A lone phenylalanine stands out among the aspartates and isoleucines of this site, a stretch of helices and loops on an ASCH domain-containing protein from the TACK group. The binder is a nanobody (VHH).

Target sequence: MKVLKFKGKYKSWIISGRKRSTIRMETSLNPGDLVYLEAGEERIGEAIIREVRELSLGEIDDDLAREDGFQSVDDLIDELISIYGDEIFNRRLKLIRFDLIGRD

Starting nanobody: QLQLVESGGGLVQAGGSLRLSCTASGRASQMGWFRQGPGKEREFVALILGRSGNTYYADSVKGRFTISRDNAKNTLYLQMNSLKSEDTAVYYCAAVRAKDGPEPQEEYWGKGTRVTVSS

Folding the sequences together gives this model.
């Protein structure tokens, strides 16, 4: 089973349903995949991947940012830059949507 | 549809300064500058975020270039100081149109303005 890893601070966001997506530089995930979620070194549970699509930063709006767990586009972009650096502006990203279906 | 028109490019000696402008035909959220030098791929230069006004710079221009905007005029600026020959490029303005409804945000690009830095 593939493991989808997150920063530890996102554990509570994922469990509460506040965070239902993630944005990555690359992914091997496909819709329908069963994955295991971890935040930091802590286990969360199992999730189903609902959607994987290509994304440019210009397509991010407040609704997409909130689905990702952020209050605004600005907060999400700040986080993406902190994680990936400014290379995110020179390429397309991957939007991964998931549903948590079981907890440890 | 958002139209972007750059201006202010030209020939300048190394160590000199130049200020680029980009006027948008309507309201924009995020705005930024990219550049493409001879024989190179287009690369990120600077970004200013729409809501927060936070700014970000490529490492190669930090401390020398300053991005700013005047929302009343729908105009983006790039102040370029301590110019180097490596800064020679066509500079492009990019913007995301401010969203007035449920439609997806779209990216728009200008035609570019040429900056040549001579030694």
């Amino acid at each position: 089973m593939k493991v989808l890893k997150f920063k530890g601070k996102y554990k509570s966001w994922i469990i509460s349903g506040r965070k239902r997506s993630t944005i990555r530089m690359e992914t091997s995930l496909n819709p329908g995949d069963l994955v295991y979620l971890e935040a930091g070194e802590e286990r969360i549970g199992e999730a189903i991947i609902r959607e994987v699509r290509e994304l440019s930063l210009g397509e991010i709006d407040d609704d997409l940012a909130r689905e990702d767990g952020f209050q605004s586009v600005d907060d999400l972009i700040d986080e993406l830059i902190s994680i990936y650096g400014d290379e995110i502006f020179n390429r397309r990203l991957k939007l991964i949507r998931f549903d948590l279906i079981g907890r440890d | 549809q958002l139209q972007l028109v750059e201006s202010g490019g030209g020939l300048v000696q190394a160590g000199g300064s130049l200020r680029l402008s980009c006027t948008a035909s309507g309201r924009a959220s995020q705005m930024g500058w990219f550049r493409q030098g001879p024989g190179k791929e287009r690369e990120f230069v600077a970004l200013i975020l729409g809501r927060s006004g936070n700014t970000y710079y490529a490492d190669s221009v930090k401390g020398r270039f300053t991005i700013s905007r005047d929302n009343a005029k729908n105009t983006l600026y790039l102040q370029m100081n301590s110019l180097k020959s490596e800064d020679t490029a066509v500079y492009y303005c990019a913007a995301v149109r401010a969203k007035d409804g449920p439609e997806p945000q779209e990216e728009y690009w200008g035609k570019g303005t040429r900056v040549t830095v001579s030694s």

All structures here are computed, and each verdict on binding is a prediction from a modelled interface, not a measurement. Numbering runs sequentially along each chain instead of following an antibody scheme. Every edit is made to the binder, and each variant is compared with the baseline, the best design so far.

What does L49G do in CDR2, the second binding loop? Predicted binding is reduced. The leucine rests against target D74 and I77, and with glycine the binder cannot be placed reliably. Removing the side chain probably leaves that helix surface uncovered.

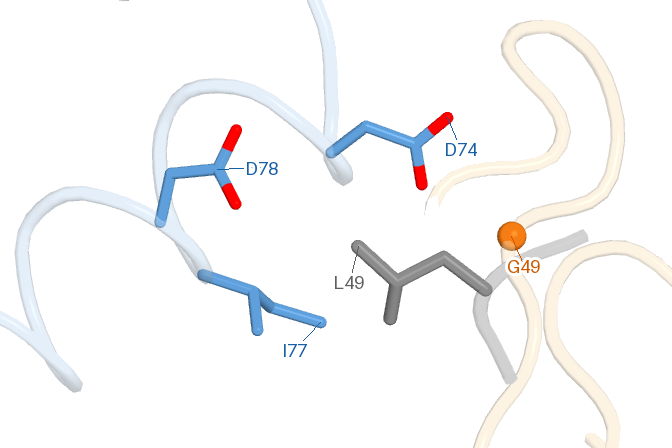
L49G beside target D74, I77 and D78, with the old side chain in gray, the new in orange and target residues in blue. Each close-up shows one of several predicted models, with close polar atoms joined by dashes; the text counts only contacts that most of the models share.

How does L49N fare at the same position? This variant is predicted to bind more weakly, and its pose is uncertain. Asparagine is close to leucine in size but polar, which suggests that target I77 needs a nonpolar partner as well as filled space. L49 stays.

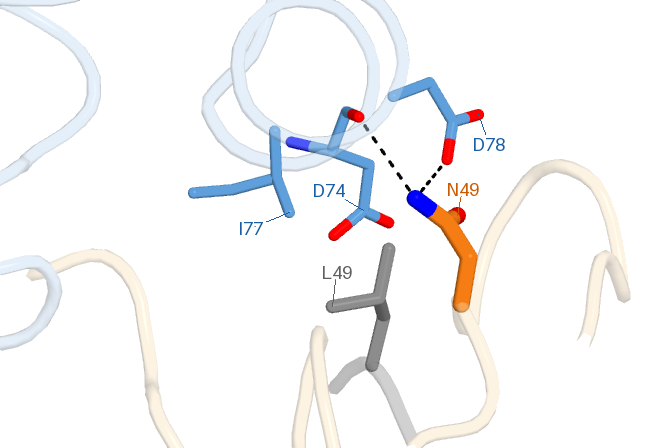
L49N beside target D74, I77 and D78.

What follows from Q105H in CDR3, the third binding loop? The modelled interface deteriorates. Glutamine lies against target D61, while histidine yields no dependable pose. A rigid ring may fit here less easily than a flexible amide.

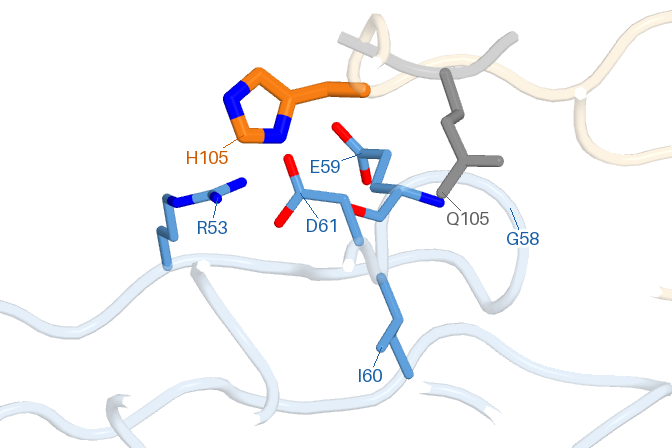
Q105H near target G58, E59, I60 and D61.

What is the effect of N54Y in CDR2? It is predicted to be harmful. Asparagine hydrogen-bonds to target D78. The variant's contacts are unresolved, but tyrosine plausibly holds its polar group too far out to replace that bond.

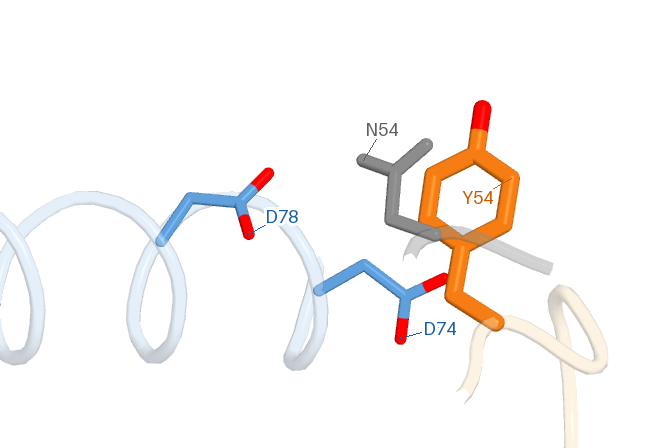
N54Y near target D74 and D78.

How does Q105Y compare with the baseline? It is expected to be a weaker binder. No trustworthy arrangement replaces glutamine's contact with target D61, again suggesting that rings fit poorly here. The starting design remains the baseline.

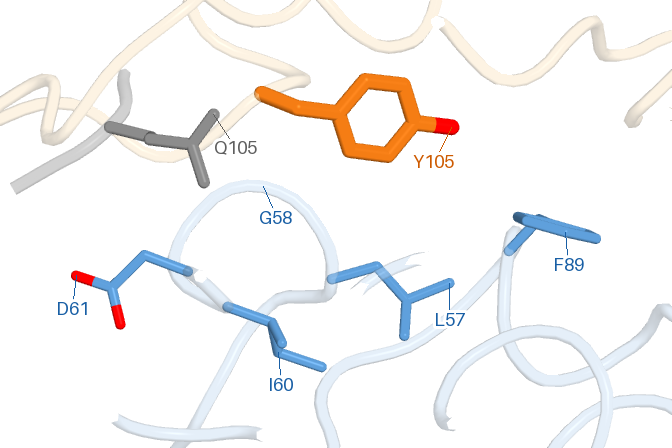
Q105Y laid onto the earlier design's pose, near target G58, I60, D61 and F89.

What happens with L47F, on the strand leading into CDR2? Predicted binding is improved, and the edit is carried forward. Both side chains touch target F89, the site's phenylalanine. An aromatic ring may offer it a broader packing surface than leucine does.

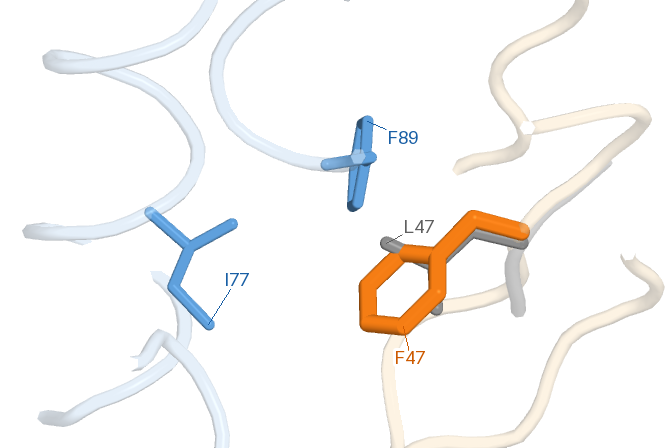
L47F beside target I77 and F89.

What does R51M/Y56F/E107R do across CDR2 and CDR3? The modelled interface deteriorates sharply, leaving no reliable pose. In the baseline, R51 forms a salt bridge with target D62, and Y56 hydrogen-bonds to target D78 while touching I81 and F89. Binder E107 bonds to target S56 and the G58 backbone. The edits remove a positive charge, delete a hydroxyl and reverse a negative charge, and any of these could contribute.

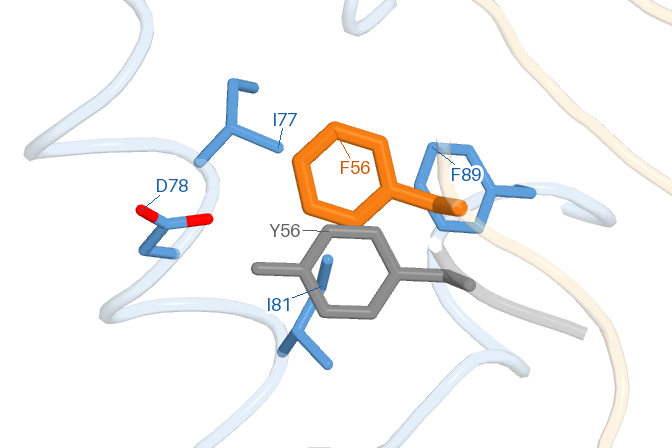
Y56F near target I77, D78, I81 and F89.

How does F47L/Y56R/V96P fare? It is predicted to bind much more weakly. Beforehand, binder F47 meets target F89, Y56 spans target D78, I81 and F89, and V96 in CDR3 touches target G58. The new contacts cannot be established, and this variant alone cannot apportion the loss.

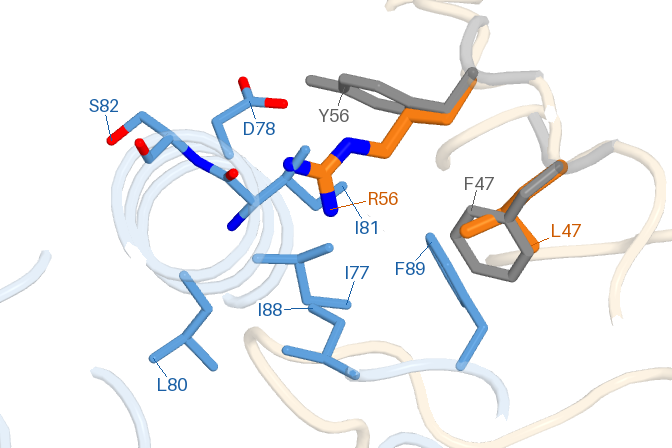
Y56R and F47L laid onto the earlier design's pose, near target I77, D78, I81 and F89.

What comes of S52F in CDR2? Predicted binding is greatly reduced. Serine holds target D74 through hydrogen bonds, including a backbone one. Phenylalanine gives no settled pose, perhaps because it has no hydroxyl and crowds a tight polar contact.

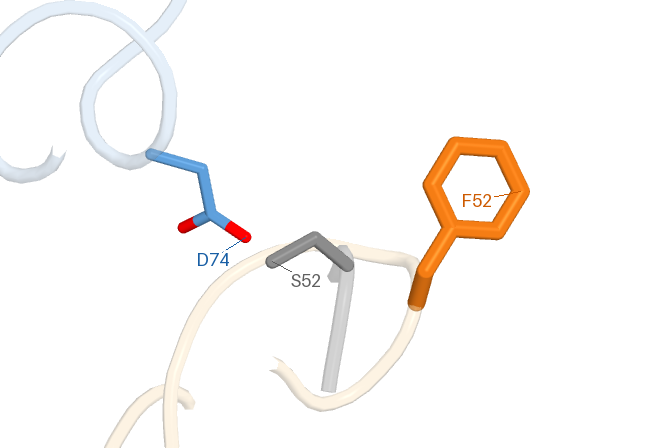
S52F laid onto the earlier design's pose, beside target D74.

What about Q30L/S52K/V96L, with an edit in each binding loop? The combination is predicted to be harmful, and its placement is uncertain. In the baseline, Q30 grazes target V73 and I77, S52 bonds to target D74, and V96 meets target G58. Adding a lysine near aspartates is apparently no guarantee of a gain, though its own effect is not isolated.

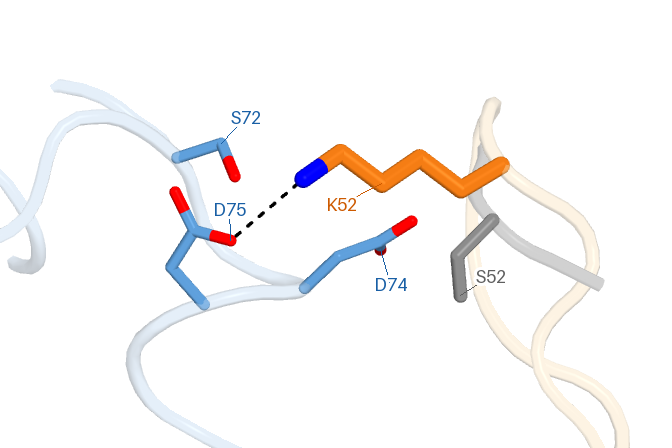
S52K near target S72, D74 and D75.

What does Y56R do alone? The variant is expected to be a much weaker binder, with no dependable pose. Tyrosine offers a hydroxyl to target D78 and a ring to target I81 and F89. Arginine could in principle pair with the aspartate but probably cannot replace the ring. This edit could account for the earlier loss with F47L/Y56R/V96P.

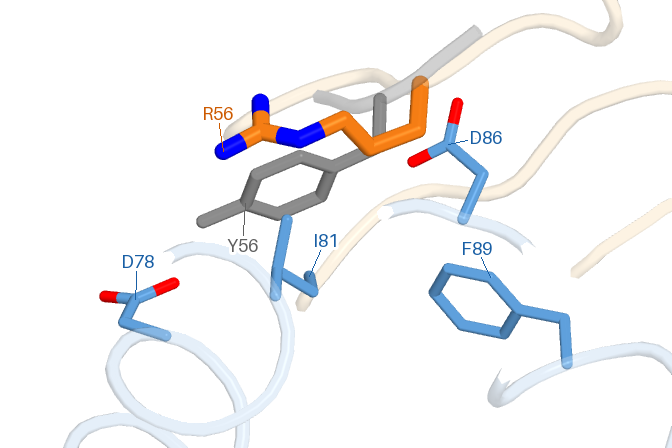
Y56R near target D78, I81, D86 and F89.

How does the interface respond to F47R? Predicted binding is reduced. The baseline sets ring against ring at target F89, whereas arginine leaves the pose in doubt. A charged group likely suits this nonpolar spot poorly, and F47 stays.

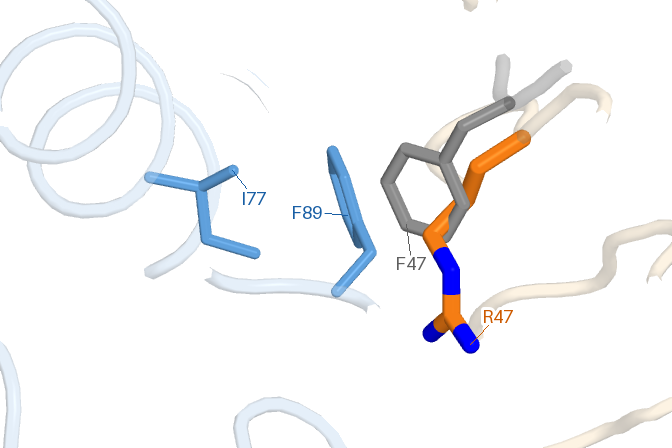
F47R beside target I77 and F89.

What does S29Y do in CDR1, the first binding loop? The modelled interface improves, and Y29 joins the baseline. Serine has no lasting target contact, but tyrosine reaches target V73 and hydrogen-bonds to D74. Binder Q30 also gains a bond to target D74, and binder K99 now touches target D61. The longer side chain appears to extend the interface along the helix.

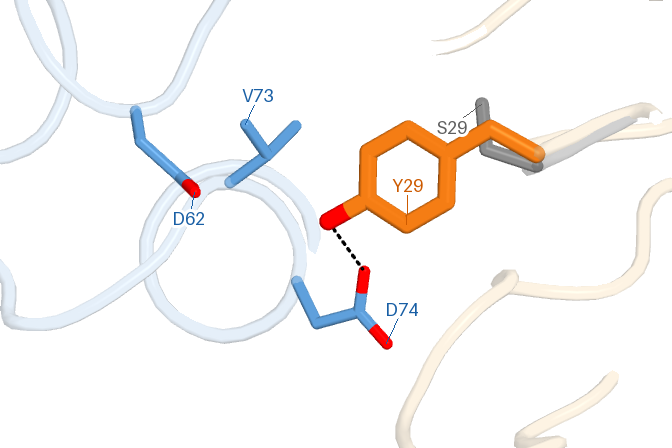
S29Y near target D62, V73 and D74.

What is the result of G50E in CDR2? Predicted binding is essentially unchanged, and the edit is not kept. Glycine only brushes target D74, and glutamate finds no steady partner. The pose shifts, bringing binder Y29 to target D61, and binder Q30 and F47 to target G58. In exchange, Y29 leaves target V73, and binder Q30 and R51 lose hydrogen bonds to target D74. These changes may roughly cancel.

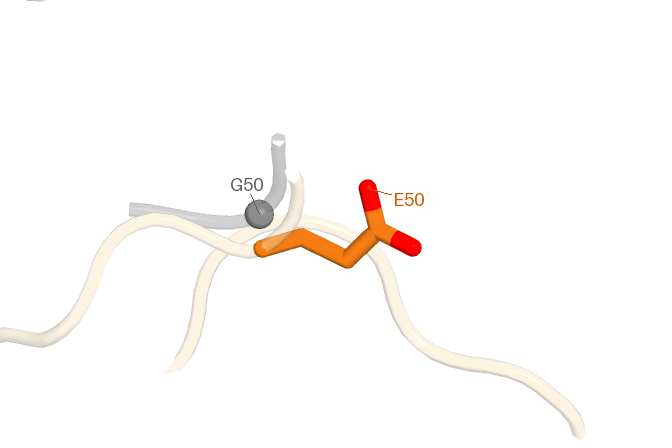
G50E with the old binder laid onto the new pose and no target residue close enough to draw.

How does E106K fare in CDR3? The variant is predicted to bind more tightly and becomes the baseline. Glutamate has no steady contact, lysine only skims target G58, and binder K99 loses touch with target D61, so the contacts do not explain the gain. Swapping a negative charge for a positive one may ease repulsion from this acidic site.

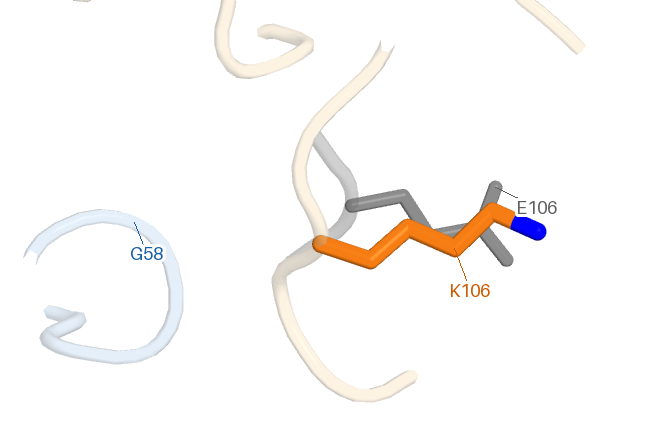
E106K near target G58.

What follows from N54S in CDR2? It is predicted to be harmful, so N54 stays. Asparagine's hydrogen bond to target D78 disappears, and serine makes no stable contact. Together with N54Y, this suggests that the bond needs a donor of suitable length.

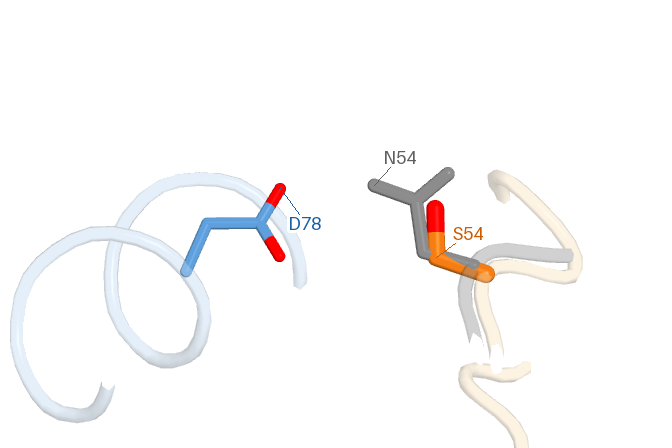
N54S beside target D78.

What does F47L/S52N/R97P do? Predicted binding is improved, and all three edits are kept. Like serine, N52 has a backbone hydrogen bond with target D74, but it trades serine's other bond there for packing and a bond to target D78. L47 still meets target F89, and position 97 has no steady contact before or after. Binder R51 gains contact with target S72, while Q105 loses bonds to the target backbone at G58 and I60, as E107 does at G58. The reach of N52 or a CDR3 stiffened by proline may help, but no edit can be credited separately.

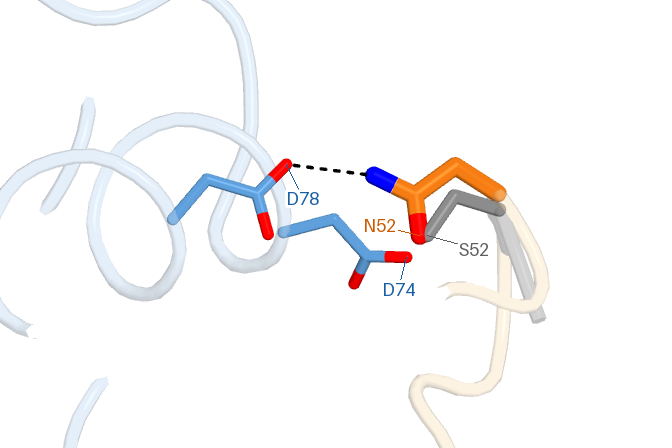
S52N beside target D74 and D78.

This design, S29Y/S52N/R97P/E106K relative to the start, is the best overall. Its interface is confidently modelled, and it is predicted to bind far more tightly than the starting nanobody.

Final nanobody: QLQLVESGGGLVQAGGSLRLSCTASGRAYQMGWFRQGPGKEREFVALILGRNGNTYYADSVKGRFTISRDNAKNTLYLQMNSLKSEDTAVYYCAAVPAKDGPEPQKEYWGKGTRVTVSS

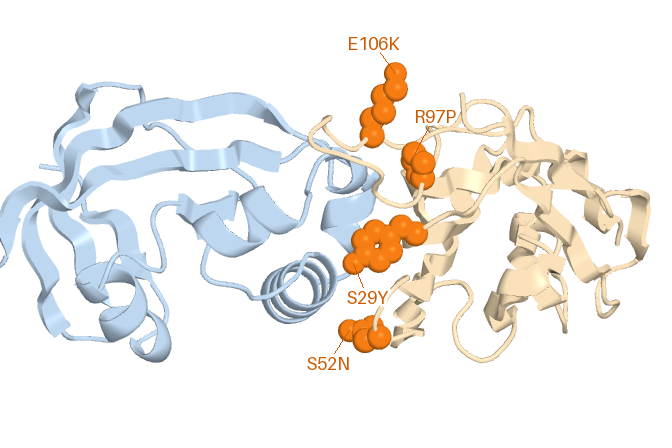
The final complex, with the target pale blue, the binder pale orange and side chains that differ from the start as orange spheres.

The predictions favor a binder that supplies hydrogen bonds to target D74 and D78 while covering the nonpolar residues beside them. On the binder, Y29 and Y56 do both jobs, supported by the amides of Q30, N52 and N54. Binder L49 covers target I77, and R51 pairs with target D62. Target F89 calls for hydrophobic partners: binder F34, F44 and either leucine or phenylalanine at 47, with phenylalanine ahead in the only direct comparison. In CDR3, the favored design keeps V96, Q105 and E107 against target G58, D61 and S56 respectively, with lysine instead of glutamate at 106.

The predictions disfavor glycine or asparagine at binder position 49, phenylalanine at 52, serine or tyrosine at 54, and histidine or tyrosine at 105. Acidic as the site is, they also disfavor arginine at 47 or 56, where the binder meets nonpolar surface.